# Minibinder design against a bacterial bifunctional deaminase-reductase C-terminal domain-containing protein

Target sequence: MGTVEANISMSLDGFVTGPDLERYPGLGRGGEILHAWTGERRAMDLAMGEERQIAGSVITSRRIFDDTDGWAAENGFFKLPVFVLTHRAHPVVVTGETTFTFVTGGIREAVDAAQAAAGHRVVHIMGGAGVIQQALAAGLVDELFLHVAPVLLGGGTRLFEHLDRVISLERAEVVESRYSTHLRYRVLR

Starting binder: RSRRRRLLRELIRALKEAAKRGENPMEGLVRLIKSYSNPEEVEMLRFLFDIVIDAPPPPFDFFR

Predicted structure:
Amino acid sequence: MGTVEANISMSLDGFVTGPDLERYPGLGRGGEILHAWTGERRAMDLAMGEERQIAGSVITSRRIFDDTDGWAAENGFFKLPVFVLTHRAHPVVVTGETTFTFVTGGIREAVDAAQAAAGHRVVHIMGGAGVIQQALAAGLVDELFLHVAPVLLGGGTRLFEHLDRVISLERAEVVESRYSTHLRYRVLR
Amino acid sequence: RSRRRRLLRELIRALKEAAKRGENPMEGLVRLIKSYSNPEEVEMLRFLFDIVIDAPPPPFDFFR
């Protein structure tokens, strides 16, 4: 059974976008710095490269599926089983080597299906923040891999919100790079 | 629809080129945006960038 990992960039004060999305669509005001680390070779190698277990399945939101036009890039982009969390049923979509399955039974059903599809490989929760929040609240996240940018955004979309209990973490890895501090935590139950 | 598909493809190409140059992906996005005059397309590229950066890479090396 593979680990369930949430992997996302955030500001030091916990935002995954900056504020004022109407004036600054996409990442919000100042949100561009959140992803600056992706241009640094060593940080990319550690976060996305061969030293990490390769994802065996993906969980994402319906909004992201719709907003990307179903990941219309070559082969649906992922070439992996993708589970789309939604309240509205939709037939399975197969694009090349990628299968999109729409899950209406909630986050636990999505995680169960994604783990079955991934076998011993990692289940990657790519967000948004809402999907990660639901998985954390349900006790379904094994690891957090956070790319913390050296910025205080002061507003925007909080990554860690709507948690009704203290969730303890154990530090597993810390990597420093020019544009980020990369933190891997095991989520304790 | 087909516009989003084209823009996503162009974005992925731009990020691969930035990686070859040893550049920050944001620098790749900025370079790409300079070739677009339609503000709706620029906003879509910024939105797609946020999504792509957080996605796991496909089985092939995304930036190679």
């Amino acid at each position: 059974m593979g680990t369930v990992e949430a992997n996302i960039s955030m500001s030091l004060d916990g935002f995954v976008t900056g504020p004022d999305l109407e004036r600054y669509p996409g990442l919000g005001r100042g949100g561009e710095i959140l992803h600056a680390w992706t241009g640094e070779r060593r940080a990319m190698d550690l976060a996305m490269g061969e030293e990490r277990q390769i994802a065996g399945s993906v969980i994402t939101s319906r909004r992201i599926f719709d907003d990307t036009d179903g990941w219309a890039a070559e082969n649906g982009f992922f070439k992996l089983p993708v589970f789309v969390l939604t309240h509205r049923a939709h037939p399975v979509v197969v694009t090349g080597e990628t299968t999109f399955t729409f899950v209406t039974g909630g986050i636990r059903e999505a995680v169960d299906a994604a783990q079955a599809a991934a076998g011993h490989r990692v289940v990657h929760i790519m967000g948004g923040a809402g999907v990660i929040q639901q998985a954390l609240a349900a006790g379904l996240v094994d690891e957090l891999f956070l790319h913390v940018a050296p910025v205080l955004l002061g507003g925007g979309t909080r990554l860690f919100e709507h948690l009704d209990r203290v969730i303890s973490l154990e530090r597993a890895e810390v990597v420093e790079s020019r544009y980020s501090t990369h933190l891997r935590y095991r989520v304790l139950r | 629809r087909s516009r989003r598909r084209r823009l996503l493809r162009e974005l992925i190409r731009a990020l691969k080129e930035a990686a070859k140059r040893g550049e920050n992906p944001m620098e790749g996005l900025v370079r790409l945006i300079k070739s677009y005059s339609n503000p709706e397309e620029v906003e879509m590229l910024r939105f797609l960038f946020d999504i792509v950066i957080d996605a796991p890479p496909p089985p092939f090396d995304f930036f190679r």

All structures and effects on binding described here are computed estimates, untested by experiment.

## The binder's first loop and tail

The first step puts leucine in place of Asn24, in the loop after the binder's first helix, and predicted binding is weaker. The substitution trades a polar amide for a hydrocarbon side chain. Neither version can be placed reliably on the target, so contacts cannot explain the loss, and the starting design remains the running best.

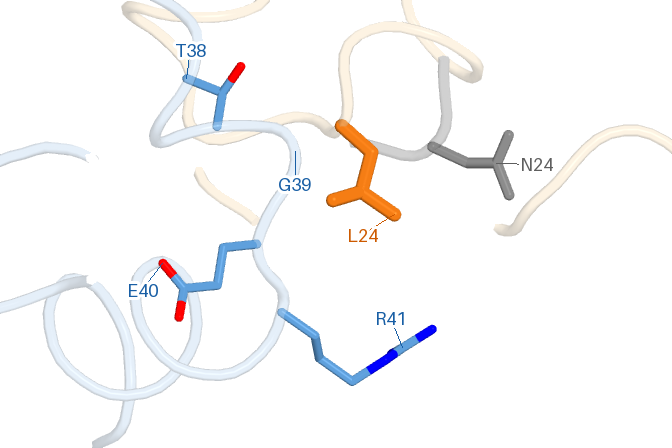
Leucine (orange) in place of Asn24 (gray) near target Thr38, Gly39, Glu40 and Arg41 (blue), with the old binder overlaid on the new pose. Dashes in these pictures mark polar contacts in a single prediction; the discussion ignores those that don't recur across predictions.

Valine in place of Phe62, in the binder's tail, leaves predicted binding about the same. A large aromatic ring gives way to a small branched group, but the binder's position is still uncertain. The substitution is not kept.

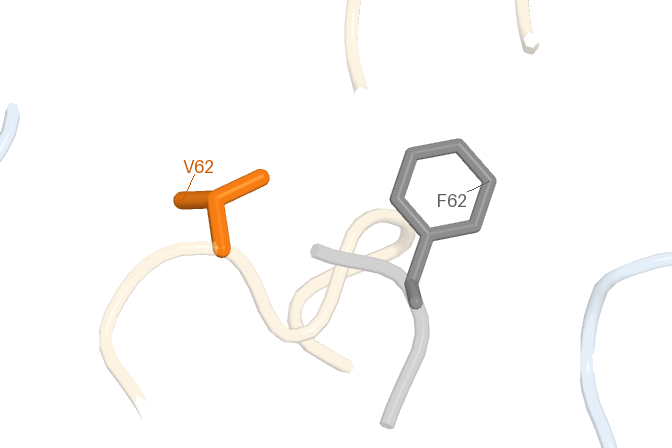
Valine in place of Phe62, old binder overlaid on the new pose, with no target residue close enough to show.

## The third helix and its surroundings

With serine in place of Arg1, leucine in place of Met44 and valine in place of Leu48, the binder is predicted to bind more weakly than the running best. Its N-terminus loses a charged side chain and two hydrophobic residues of its third helix change shape. No dependable contacts show which matters, and the set is dropped.

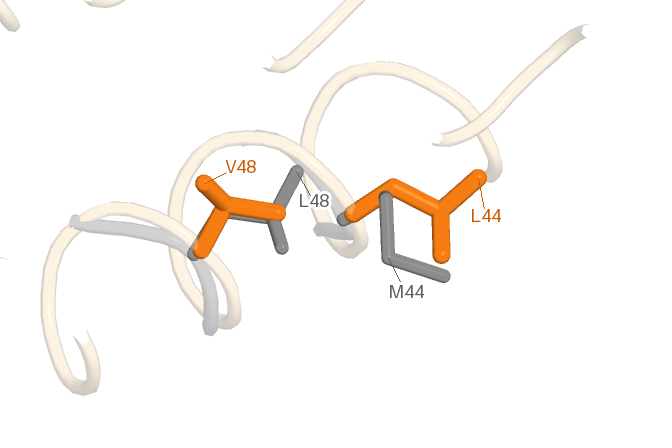
Leucine in place of binder Met44 and valine in place of Leu48, old binder overlaid on the new pose, with no target residue nearby.

Asparagine alone in place of Leu48 also gives weaker predicted binding and is discarded. Asparagine, like valine, favors a helix less than leucine does, so the binder's own fold may suffer, though the uncertain placement leaves this a guess.

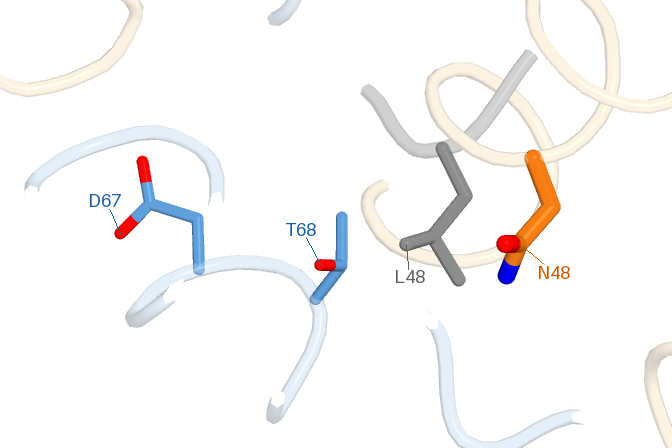
Asparagine in place of binder Leu48, with target Asp67 and Thr68.

The next step combines threonine in place of Ile53, isoleucine in place of Phe60 and arginine in place of Phe62, and the modelled interface deteriorates. The third helix becomes more polar and the tail loses two rings. Without a settled binding mode, no single substitution can be blamed, and none is kept.

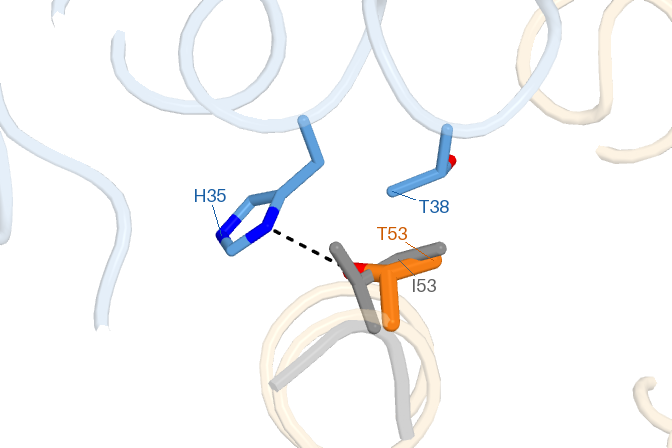
Threonine in place of binder Ile53, with target His35 and Thr38.

Valine in place of Asp54, together with glutamate in place of both Pro58 and Pro59, weakens predicted binding. An acid leaves the end of the third helix while two enter the tail, replacing rigid prolines. The binder's location remains doubtful, and the running best stands.

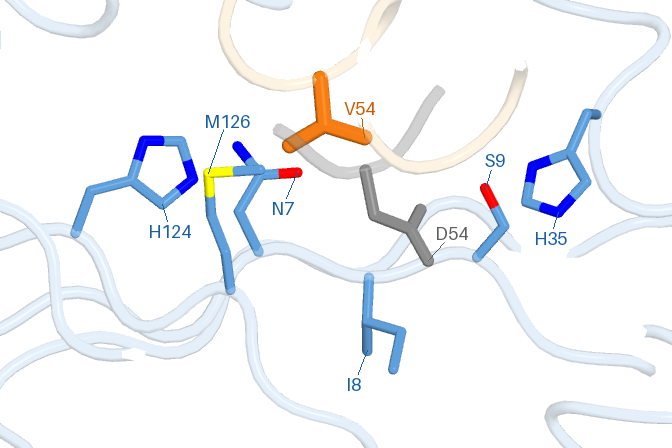
Valine in place of binder Asp54, with target Asn7, Ile8, Ser9, His35, His124 and Met126.

## The first helix and the flanks of the third

Asparagine in place of Ser2 makes little difference to predicted binding. This exchange of small polar residues at the start of the first helix yields no trustworthy contacts and is not carried forward.

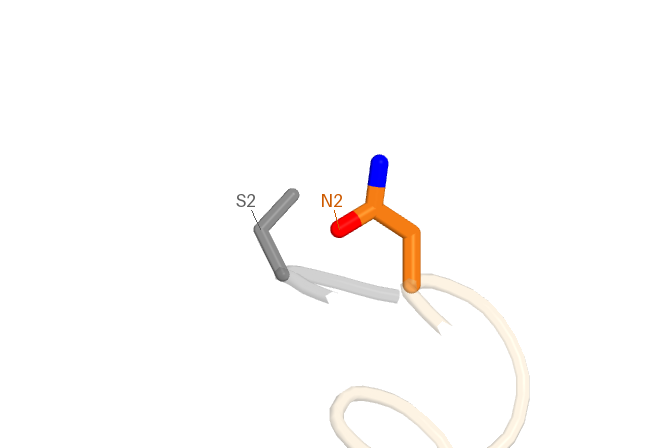
Asparagine in place of binder Ser2, with no target residue close enough to show.

When glutamine goes in place of both Gly22 and Pro56, and aspartate in place of Phe47, the modelled interface deteriorates. The step removes a flexible glycine, a rigid proline and a hydrophobic ring from the binder at once. The models are too uncertain to separate these effects, and all three are dropped.

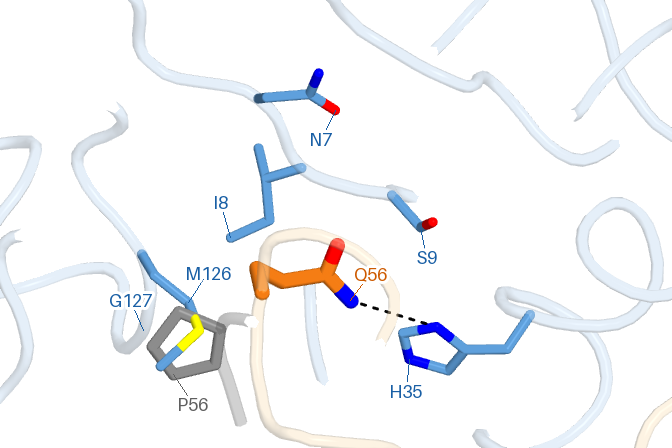
Glutamine in place of Pro56 near target Asn7, Ile8, Ser9, His35, Met126 and Gly127, with the old binder overlaid on the new pose.

A binder with glutamine in place of both Glu23 and Ile51, plus leucine in place of Pro56, is predicted to bind more weakly. Losing a hydrophobic side chain from the third helix could contribute, but there are no reliable contacts to confirm it. The running best is unchanged.

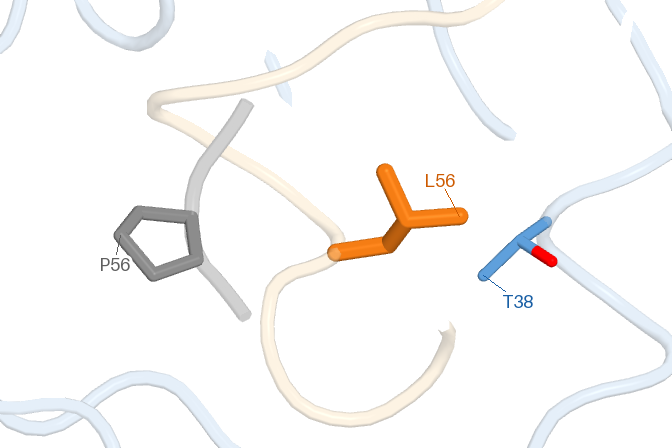
Leucine in place of Pro56 near target Thr38, with the old binder overlaid on the new pose.

Methionine in place of Leu8 leaves predicted binding essentially level. The first helix keeps a hydrophobic residue here, the binder still has no definite position, and leucine stays.

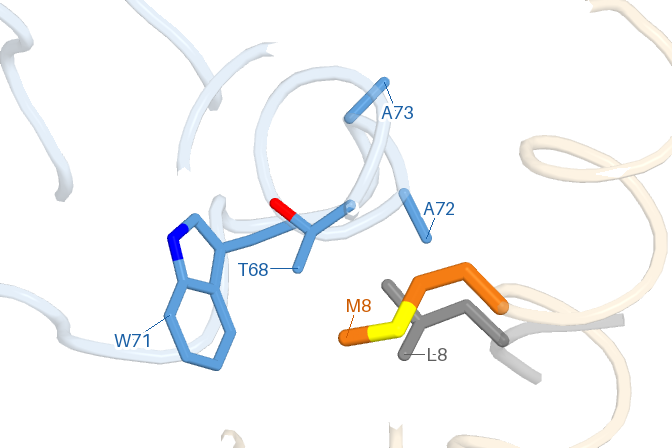
Methionine in place of binder Leu8, with target Thr68, Trp71, Ala72 and Ala73.

## The surface from target His35 to Phe77

With arginine in place of Lys16, leucine in place of Asn24 and histidine in place of Asp50, the binder is predicted to bind far more tightly. It now takes a well-defined position, and all three substitutions enter the running best.

Binder Leu24 lies against target Gly39, Glu40, Arg41 and Met44, where a hydrophobic group can cover methionine and the hydrocarbon stems of the charged residues. Binder His50, in the third helix, rests on target Leu27 and His35 and forms hydrogen bonds to His35 and the backbone of target Val16. Its ring suits a site offering both nonpolar surface and polar partners. Binder Arg16 has no consistent target contact at this stage. The credit belongs to the combination: Leu24 alone weakened predicted binding, and the other two are never tested separately.

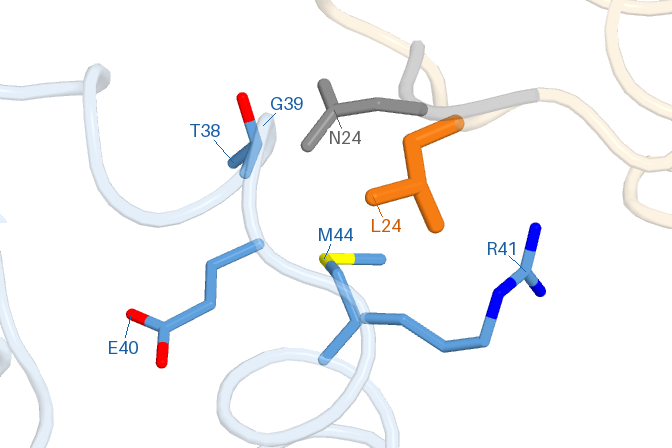
Leucine in place of Asn24 near target Thr38, Gly39, Glu40, Arg41 and Met44, with the old binder overlaid on the new pose.

Tyrosine in place of Val52 makes predicted binding much weaker. The binder's valine sits on the third helix against target Phe77, and with tyrosine the binder can no longer be placed with confidence. The likely explanation is that a large ring with a hydroxyl does not fit where a compact hydrophobic group does. Valine is retained.

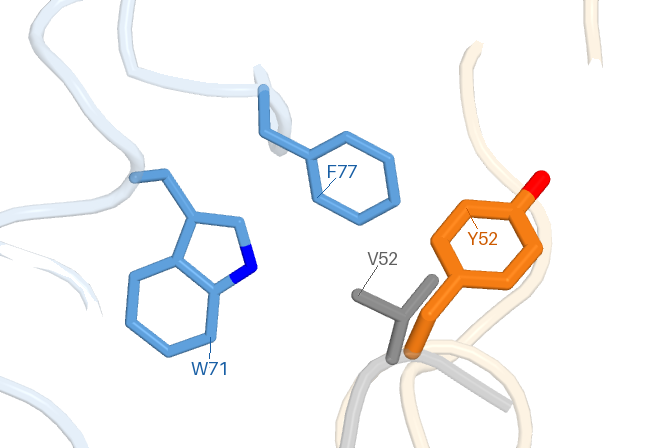
Tyrosine in place of binder Val52, with target Trp71 and Phe77.

## The proline-rich tail

Proline in place of Phe60 leaves the modelled interface about as good as before. Neither residue touches the target consistently, and the shifts elsewhere seem to cancel. Binder Arg4 settles against target Asp67 but loses its hydrogen bond to that residue's backbone. Binder Met26 gains contact with target His35, while binder Arg9 loses a hydrogen bond to the backbone of target Ala72 and binder Ala55 leaves target Phe78. The running best keeps phenylalanine.

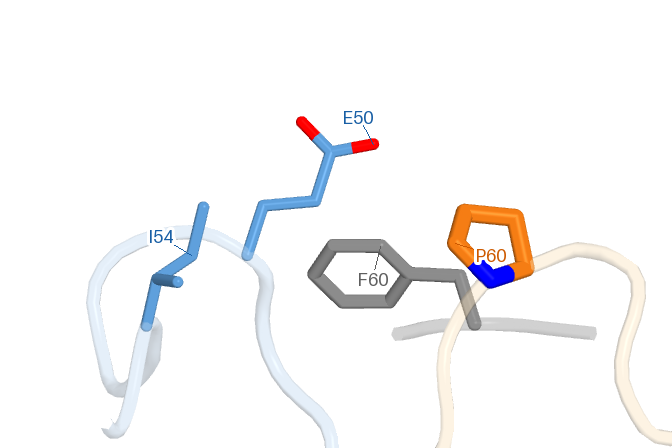
Proline in place of binder Phe60, with target Glu50 and Ile54.

With glycine in place of Pro58, the modelled interface improves, and the substitution is kept. The proline only grazes target Phe77 and Phe78, and the glycine has no lasting contact of its own. The gains appear along the first helix, where binder Arg4, Arg5 and Ile12 meet target Asp67, Ala73 and Glu74, respectively. Binder Arg9 gives up its hydrogen bond to the target Ala72 backbone, and binder Phe62 leaves target Phe77. A more flexible tail may let the helices seat better, although the contacts do not establish this.

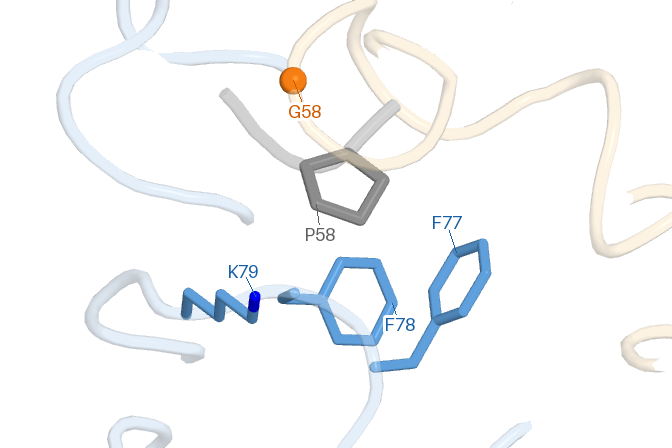
Glycine in place of binder Pro58, with target Phe77, Phe78 and Lys79.

Isoleucine in place of Pro56 makes predicted binding far stronger and joins the running best. The proline, just past the third helix, lies against target Ala55, Val58, Phe78 and His124. The isoleucine instead contacts target Met48 and forms a backbone hydrogen bond to target Arg52, the two residues that binder Pro57 now lets go. Elsewhere, binder Leu8 reaches target Thr68, binder His50 adds target Leu34, and binder Pro25 replaces Met26 against target Thr38.

The tail appears to rearrange: removing the proline ring frees the backbone, and isoleucine offers a hydrophobic partner for methionine. Removing this proline is not always enough, however. Glutamine and leucine here belonged to designs with weaker predicted binding, though those carried other substitutions and had no defined position on the target.

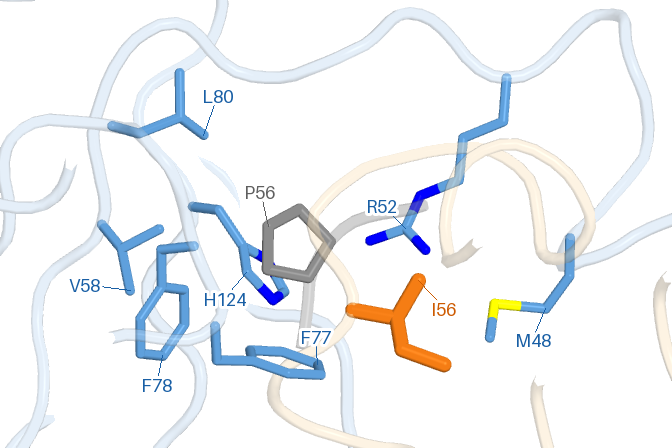
Isoleucine in place of binder Pro56, with target Met48, Arg52, Val58, Phe77, Phe78, Leu80 and His124.

## The first helix beside target Thr68

Methionine in place of Leu8, now tried on the running best, leaves predicted binding about unchanged. Leucine contacts target Thr68, and the longer methionine also reaches target Trp71. The extra contact brings no clear benefit, perhaps because a more flexible side chain costs more to hold still. Leucine stays.

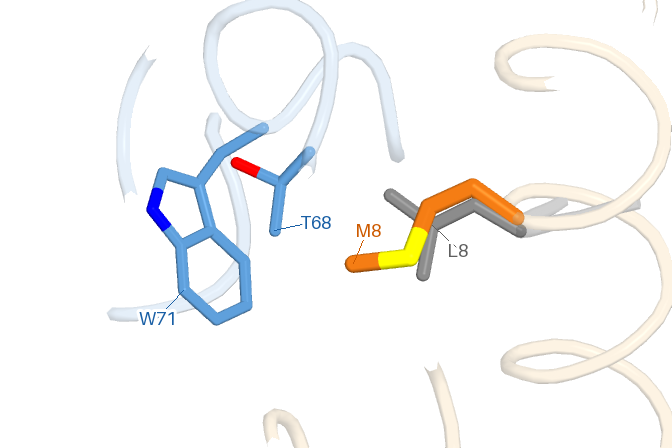
Methionine in place of binder Leu8, with target Thr68 and Trp71.

## The assembled interface

The best design overall carries Arg16, Leu24, His50, Ile56 and Gly58. It has a confidently modelled interface and is predicted to bind far more tightly than the starting binder.

Its sequence is: RSRRRRLLRELIRALREAAKRGELPMEGLVRLIKSYSNPEEVEMLRFLFHIVIDAIPGPFDFFR

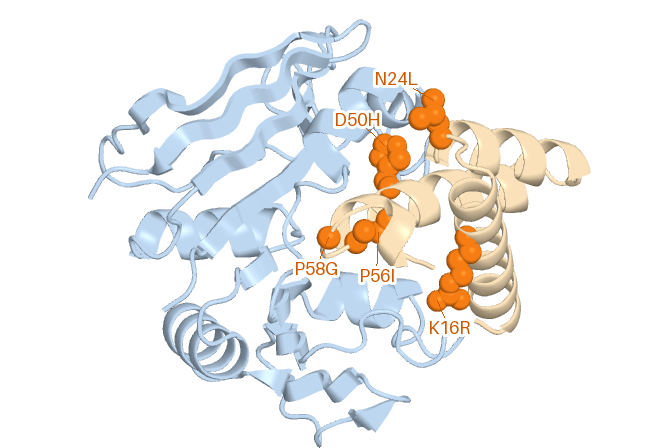
The whole final complex, with the target pale blue, the binder pale orange and side chains that differ from the start as orange spheres.

## What the predictions favor

The models favor a largely hydrophobic third helix at the center of the interface. Binder Phe47, Ile51, Val52, Ile53 and Ala55 together cover target Leu27, Trp37, Trp71, Phe77, Phe78 and Met126. Binder His50 and Asp54 supply polar partners for target His35.

Along the first helix, positive side chains match the target's acids: binder Arg4 pairs with Asp67, Arg5 with Asp69 and, in this final model, Arg16 with Glu74. Binder position 8 accepts leucine or methionine. Binder Leu24 and Pro25 provide nonpolar cover for target Met44, while the backbones of binder Gly22 and Met26 bond to target Arg41 and Thr38. Many of these roles are read from the structure without an isolated substitution to support them.

In the tail, the predictions favor hydrophobic isoleucine at 56 and flexible glycine at 58, both of which end up with backbone hydrogen bonds to target Arg52. Binder Asp61 sits near the like-charged target Glu50, a possible but untested liability. The clearest things to avoid are proline at binder positions 56 and 58 and a bulky side chain such as tyrosine at 52, against target Phe77.